Designing a minibinder for a Lactobacillales protein-ADP-ribose hydrolase

Target sequence: MNKDTQVNRLQQMIAFLMEEKGEVVPDFSRKSEKDLEEIWRGLVNIRPASPADIRYLELEEAYLKQYHTGAIVGLESCQDTNEERVKLYHGDLCHLEVDAIVNAANSDLLGCFIPNHRCIDNAIHTFAGVKLRECCHQIQLGQGKKEPVGSVKVTPSFHLPCEYVFHTVGPFIPSGKPVTPIRKQLLEKCYMSCLKQAEEMKLESIAFCGISTGQFGFPVEDAAQIAVSVVKDWVKQHVFPETVILSTYINEEQMAYRKLLQLS

Starting binder sequence: MTYEELSPEEKFKLAKEHFKDYSDYLDELYKEYQAAMKAGDIEGAAAVLAKMNVTRDFMEQEMKDFKEEQKEEEKKAQQ

Predicted starting complex, target first:
Amino acid sequence: MNKDTQVNRLQQMIAFLMEEKGEVVPDFSRKSEKDLEEIWRGLVNIRPASPADIRYLELEEAYLKQYHTGAIVGLESCQDTNEERVKLYHGDLCHLEVDAIVNAANSDLLGCFIPNHRCIDNAIHTFAGVKLRECCHQIQLGQGKKEPVGSVKVTPSFHLPCEYVFHTVGPFIPSGKPVTPIRKQLLEKCYMSCLKQAEEMKLESIAFCGISTGQFGFPVEDAAQIAVSVVKDWVKQHVFPETVILSTYINEEQMAYRKLLQLS
Amino acid sequence: MTYEELSPEEKFKLAKEHFKDYSDYLDELYKEYQAAMKAGDIEGAAAVLAKMNVTRDFMEQEMKDFKEEQKEEEKKAQQ
């Protein structure tokens, strides 16, 4: 009987991914589950957008289903704000059981190809499974161009606990440069495009990460002001989505939203 | 003041400023890339290269979007 099922799944997945690359499979005899997870994440992060072996996909499904089990966060656990239909969530966006989560994507839509890079796009692709990148690649091929800033594309969530992933590309601000009127307008368009899409789909809930606040250089307080302004105006005028969650991972983002939504 | 409230001259000036911002940043990133490579910092060099690619993509896309916007505004002005 194998009592360490997740370790065994990680070892087999790593072996498939290394063999797919034509590389020698390492000795796992002294690797912890945490060590194996980091190896696995790095391998899937750099993997091209190609079909995967069905045996790998079955292992990945089993691994990710158990990985998410017991970590799922429902809407009832999100913090209420001074706006009835707006909630805050501080934590891992990939754990939220909501209708849609928003991914801060790049213009290729294919995620981040840097191993173990700490950004939401990398996390979403990692914990959705390798089919997400393939799905995004098919969208890119179908449109024949890079994704425009401020637009949205919808994919299934695959192994994430949400129903959909909304991929949007925010404005990029080179280091030390200002938030100009067009940069502000483009970030507003990201939120508007996602809210309009959620309305068309009649979604009950949508959760936004911080768009453009990471490596795209949008200052956190300015971005939070824009997000809150757009979302507050939207919920005053529209029935769907019924609830909007503003999700944060770092304390600076959380404090900016708490200030704007008047929380103690 | 919203972007839509800017005059055509103000929008053109802003587009020029943005293209200069991208160009200057690409020059800075190239120097960072070279320094990382000389120091043997392969992970750092890869991160800088990724930033350069993103910066170039945005510069090219904004040029295309601005040109299309100018064509649409000229078309409306002739009505």

All structures and effects on binding described here come from computation, not from experiment.

Trial 1. The binder's E4, in the opening loop, hydrogen-bonds to target Q185, and Y25, in helix 1, rests against target F172, P174 and S175. What do the replacements E4D and Y25G do?

Result: Predicted affinity is about unchanged, and the starting design stays. Neither new residue holds a contact with the target, while the binder's L14 and H18 trade target T180 for P181 and I182, respectively. The original contacts at positions 4 and 25 therefore seem dispensable here, or are offset by this rearrangement.

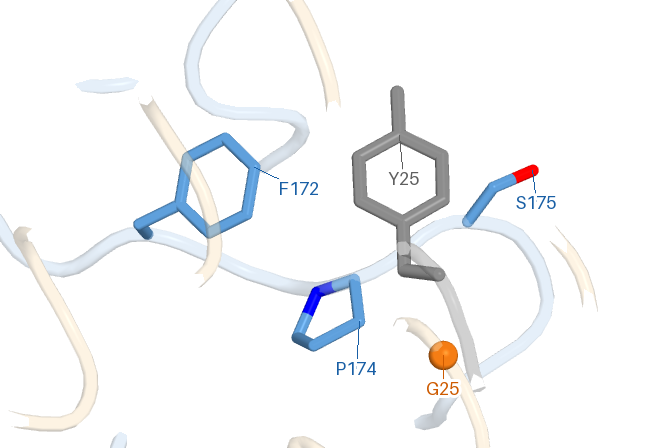
Y25G beside target F172, P174 and S175, with the old side chain in gray, the new one in orange and target residues in blue. The close-ups each come from a single predicted structure, whose polar contacts are dashed; the text follows the consensus of the predictions, so the two can differ.

Trial 2. In binder helix 2, T55 touches target F172, and F58 nestles among target V149, V169, P171, F172 and F216. How does the design fare with T55Q and F58Y?

Result: The pair is predicted to diminish binding sharply and is dropped. The binder can no longer be placed reliably on the target. Tyrosine's hydroxyl may fit poorly in this nonpolar patch, though the longer glutamine could also be responsible.

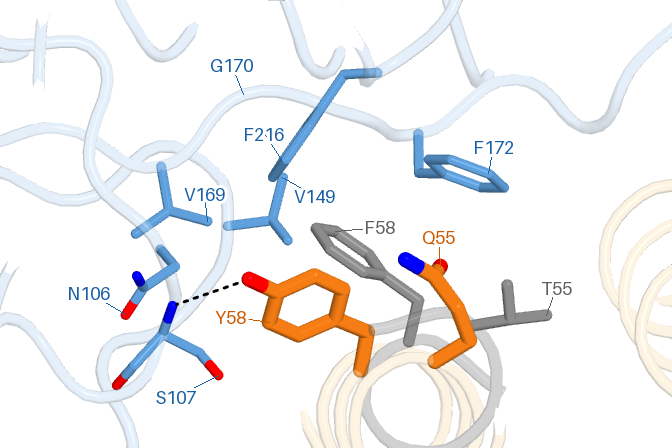
F58Y and T55Q with nearby target residues, including V149, V169, F172 and F216.

Trial 3. The binder's Y22, in helix 1, lies against target F172 and P174. In helix 2, D57 forms a salt bridge with target K146 but sits near the like-charged D108, and F58 occupies the nonpolar patch. What follows from Y22L, D57L and F58M?

Result: Predicted affinity falls steeply, with no trustworthy binding arrangement, and the starting design is retained. Two aromatic rings beside target F172 disappear along with a salt bridge. Leucine and methionine may be poor substitutes for those flat surfaces, but the three effects cannot be separated.

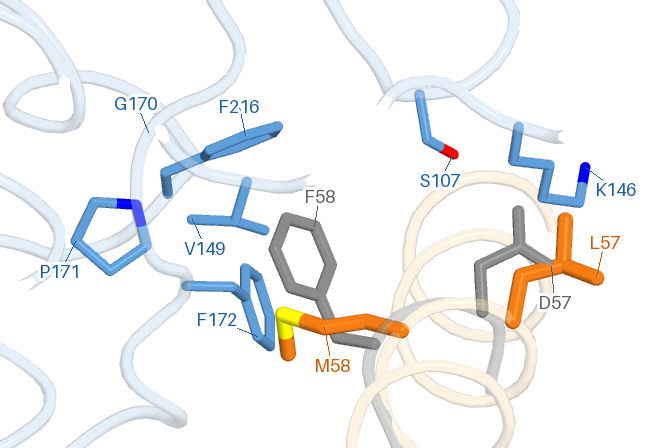
F58M and D57L, laid onto the earlier design's pose, near target K146, V149, F172 and F216.

Trial 4. The binder's D57 pairs with target K146, and F58 meets the patch around target F172 and F216. What happens when both become glutamate, through D57E and F58E?

Result: This variant is predicted to bind more weakly and is set aside. The binder shifts, E57 finds no lasting partner, and E58 touches only target F172. A carboxylate is probably ill suited to these nonpolar surroundings, and the lost salt bridge may add to the cost.

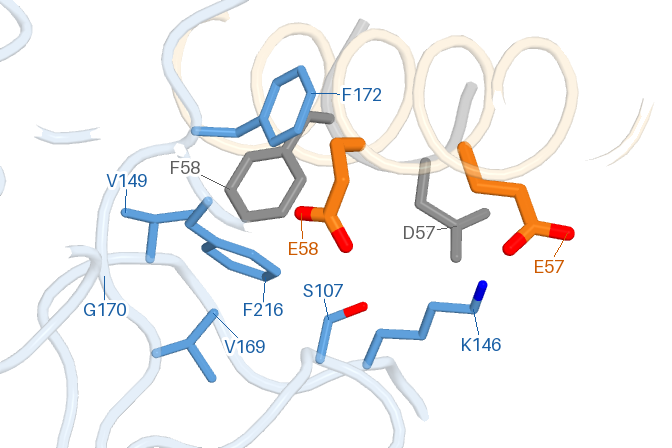
F58E and D57E near target K146, V149, F172 and F216.

Trial 5. In binder helix 1, H18 hydrogen-bonds to target T180 and leans on R183, while K31 has no regular partner on the target. F58 sits in the nonpolar patch. What is the effect of H18D, K31Q and F58H?

Result: Together they are predicted to boost binding, and all three carry forward into the best design so far. D18 keeps the hydrogen bond to target T180, touches I182 and gains a salt bridge with R183. H58 contacts just F172 and F216, and Q31 stays out of the interface. As the binder shifts, its D65 reaches target P148 and its D21 loses a salt bridge with target K177. The new charge pair with R183 is a plausible source of the gain, although no replacement is tested alone.

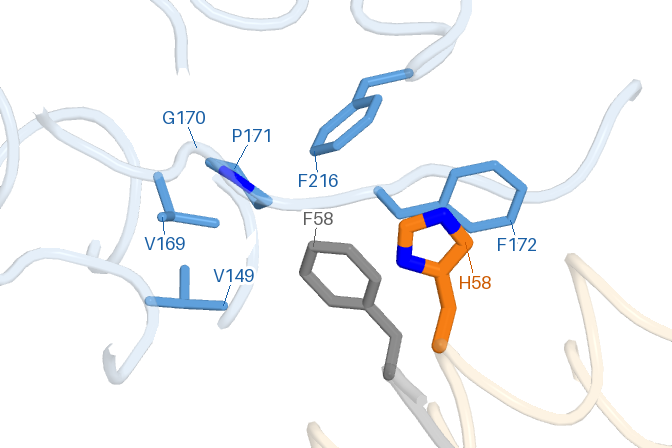
F58H among target V149, V169, P171, F172 and F216.

Trial 6. In binder helix 1, A15 grazes target I182 and Y25 lies against target P174 and S175. E62, in helix 2, makes no consistent contact. How do A15K, Y25I and E62R compare with the best design so far?

Result: They are expected to reduce affinity greatly, so none is kept. K15 still only brushes target I182, I25 touches P174 alone, and R62 reaches V149 and L186. Despite some new contacts elsewhere, the binder's D18 loses its hold on target T180, and L14 leaves I182. That loosening may matter, as may adding positive charge toward a surface bearing K177 and R183.

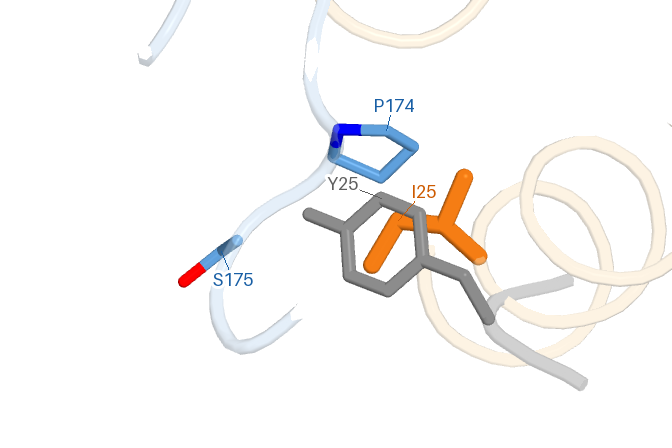
Y25I beside target P174 and S175.

Trial 7. The binder's E4 hydrogen-bonds to target Q185, D24 in helix 1 skims target K177, and Y25 meets target P174 and S175. What comes of E4I, D24T and Y25L?

Result: Predicted affinity falls a long way, no dependable complex emerges, and the trial 5 design stands. Losing the contacts at positions 4 and 25 was tolerated in trial 1, so that alone is an unconvincing explanation. Removing two negative charges might contribute, but the cause is unclear.

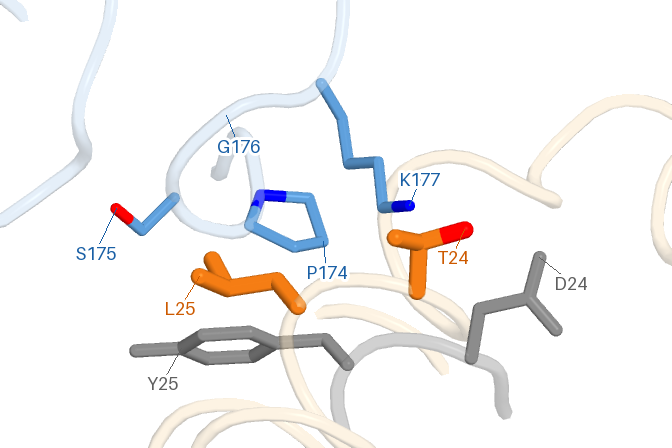
Y25L and D24T, laid onto the earlier design's pose, near target P174, S175 and K177.

Trial 8. Besides the bond from binder E4 to target Q185, H58 contacts target F172 and F216, and D65 in helix 2 touches target P148 and hydrogen-bonds to the backbone of V149. What do E4Y, H58I and D65L bring?

Result: The variant is predicted to bind far more weakly and is discarded, its position on the target uncertain. Leucine's side chain cannot make the hydrogen bond that D65 does, and branched isoleucine may fit the two target rings less well than flat histidine.

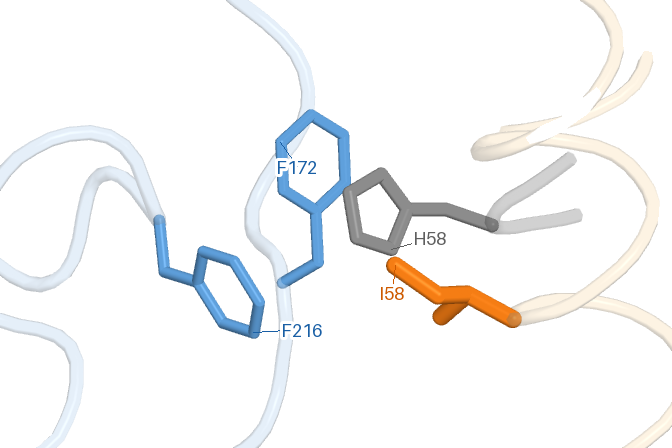
H58I beside target F172 and F216.

Trial 9. The binder's D21, in helix 1, lies against target K177 and forms a salt bridge with R183, while H58 sits by target F172 and F216. Where do D21Q and H58E leave the design?

Result: These replacements are predicted to diminish binding and are not adopted. Q21 touches target K177 and T180 and hydrogen-bonds to R183 and the backbone of P178, but the salt bridge is gone. E58 contacts only F172, as in trial 4. The new hydrogen bonds apparently do not make up for losing a charge pair and the contact with F216.

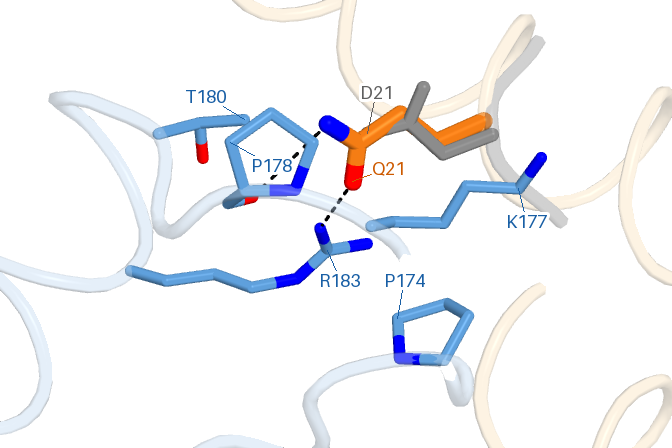
D21Q near target K177, P178, T180 and R183.

Trial 10. Neither P8 in binder helix 1 nor Q70 in helix 2 has a persistent contact with the target. What is the outcome of P8I and Q70M?

Result: Predicted affinity rises, and both join the best design so far. I8 and M70 also stay clear of the target, so their contacts do not explain the gain. An effect on the binder's own helices is possible, since proline lacks the backbone NH used in helical hydrogen bonds, but this is conjecture.

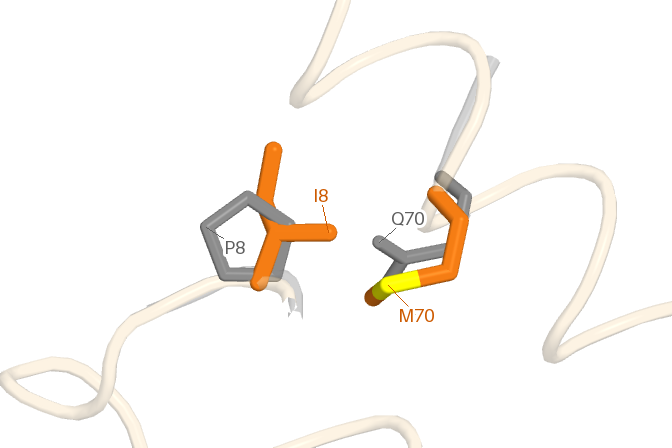
P8I and Q70M, with no target residue close enough to be drawn.

Trial 11. The binder's E4 bonds to target Q185, D21 pairs with target R183, and Y22 rests on target F172 and P174. How does the design respond to E4Q, D21E and Y22D?

Result: A large drop in affinity is predicted, with no reliable docking, so the trial 10 design remains. Y22D is a likely contributor because it puts a small charged group where a ring covered nonpolar surface. E21 retains its charge, but its extra length could disturb the pairing with R183.

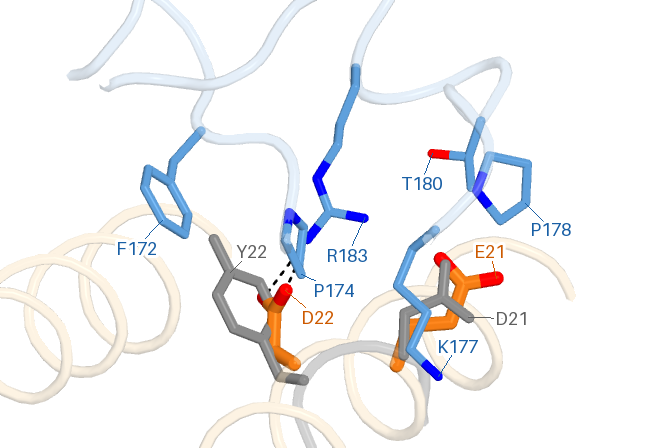
D21E and Y22D near target F172, P174, K177 and R183.

Trial 12. In binder helix 1, L14 sits against target P181 and I182, A15 lightly touches I182, and Y22 covers target F172 and P174. What do L14T, A15F and Y22V do?

Result: The set is expected to reduce affinity severely and is left behind, again without a credible placement on the target. Threonine and valine offer less nonpolar surface than the residues they replace, and phenylalanine may crowd position 15. Any of these could account for the decline.

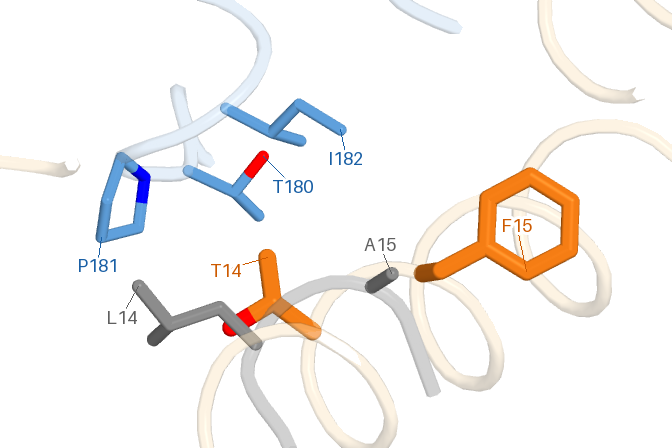
L14T and A15F near target T180, P181 and I182.

Trial 13. The binder's F12 and Q31, both in helix 1, have no stable target contacts, while H58 touches target F172 and F216. What happens with F12L, Q31K and H58F, the latter two restoring starting residues?

Result: The design is predicted to bind more weakly, and the replacements are not kept. F58 meets the same two target residues as histidine, and L12 and K31 remain out of contact. The salt bridge to target K177 passes from binder E28 to D24. These similar contacts explain little, but the outcome suggests that D18 may not be the whole story in trial 5.

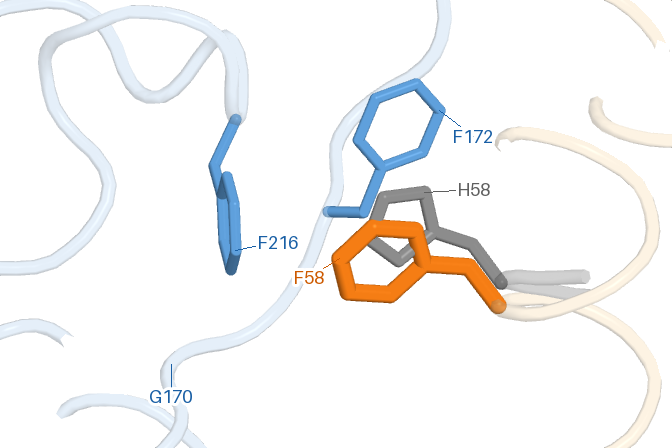
H58F beside target G170, F172 and F216.

Trial 14. The binder's Y25 contacts target P174 and S175, H58 contacts target F172 and F216, and D65 hydrogen-bonds to the backbone of target V149. How do Y25F, H58L and D65E fare?

Result: Predicted affinity falls sharply, the binding arrangement becomes doubtful, and the best design so far is unchanged. As in trial 8, position 58 loses its ring while D65 is replaced. A longer acid may miss the V149 backbone, though the contribution of each change is unknown.

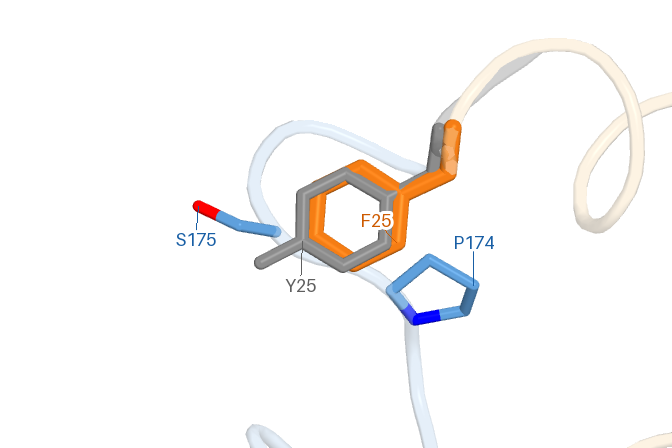
Y25F, laid onto the earlier design's pose, beside target P174 and S175.

Trial 15. The binder's L14 touches target P181 and I182, and A15 just reaches I182. In the best design so far, E62 hydrogen-bonds to the backbone of target F172. What results from L14A, A15M and E62K?

Result: The combination is predicted to diminish binding greatly and is dropped. A14 keeps only target I182, M15 still merely grazes it, and K62 swaps the backbone bond for glancing contacts with I182 and L186. Binder Y22 gains a bond to the F172 backbone, but D18 no longer sits snugly against target T180 and E28 loses its salt bridge with K177. As in trial 6, a larger residue at 15 and a positive charge at 62 may unsettle helix 1, and the smaller A14 could add to the loss.

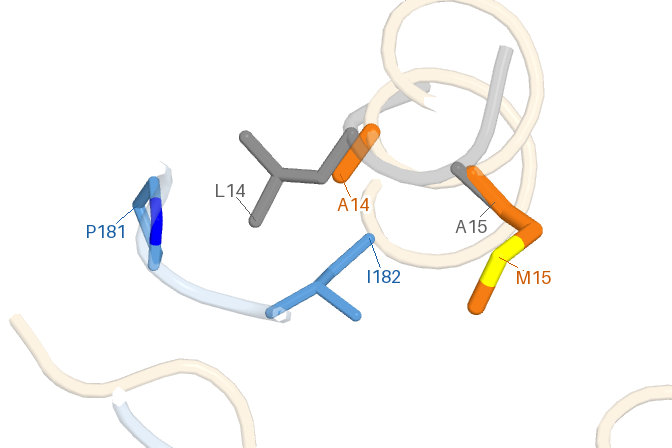
L14A and A15M near target P181 and I182.

The best design overall comes from trial 10 and carries P8I, H18D, K31Q, F58H and Q70M. It is predicted to bind much more tightly than the starting design, and its interface is modelled with confidence.

Final binder sequence: MTYEELSIEEKFKLAKEDFKDYSDYLDELYQEYQAAMKAGDIEGAAAVLAKMNVTRDHMEQEMKDFKEEMKEEEKKAQQ

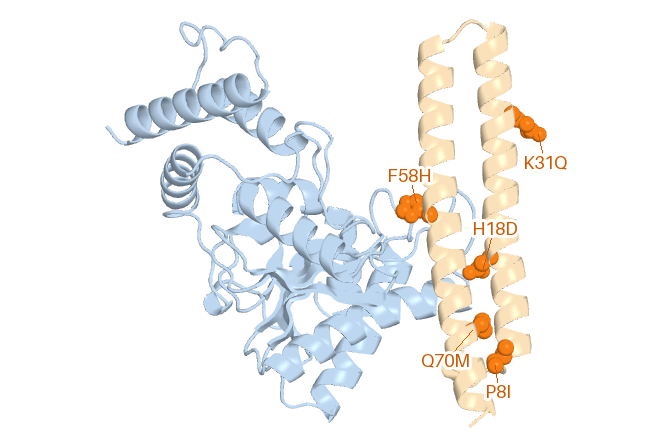
The final complex, with the target in pale blue, the binder in pale orange and side chains that differ from the start as orange spheres.

Because every trial combines replacements, the lessons for single positions are inferences. The predictions favor acidic binder residues facing the target's positive charges: D18 and D21 at R183, and E28 at K177. They also favor E62 and D65, which hydrogen-bond to the target backbone at F172 and V149. Around the target's nonpolar residues, they favor leucine at binder position 14 against P181 and I182, tyrosine at 22 against F172 and P174, and a compact flat ring at 58, preferably histidine, against F172 and F216. Binder Y3, E4 and Y25 complete the interface, though the contacts of the last two appear dispensable in the starting design. Away from the target, the I8 and M70 pair is favored.

The predictions disfavor designs with glutamate, tyrosine or an aliphatic side chain at binder position 58, and those that remove the ring at 22, shrink 14, enlarge 15, put a positive charge at 62 or replace D21 or D65.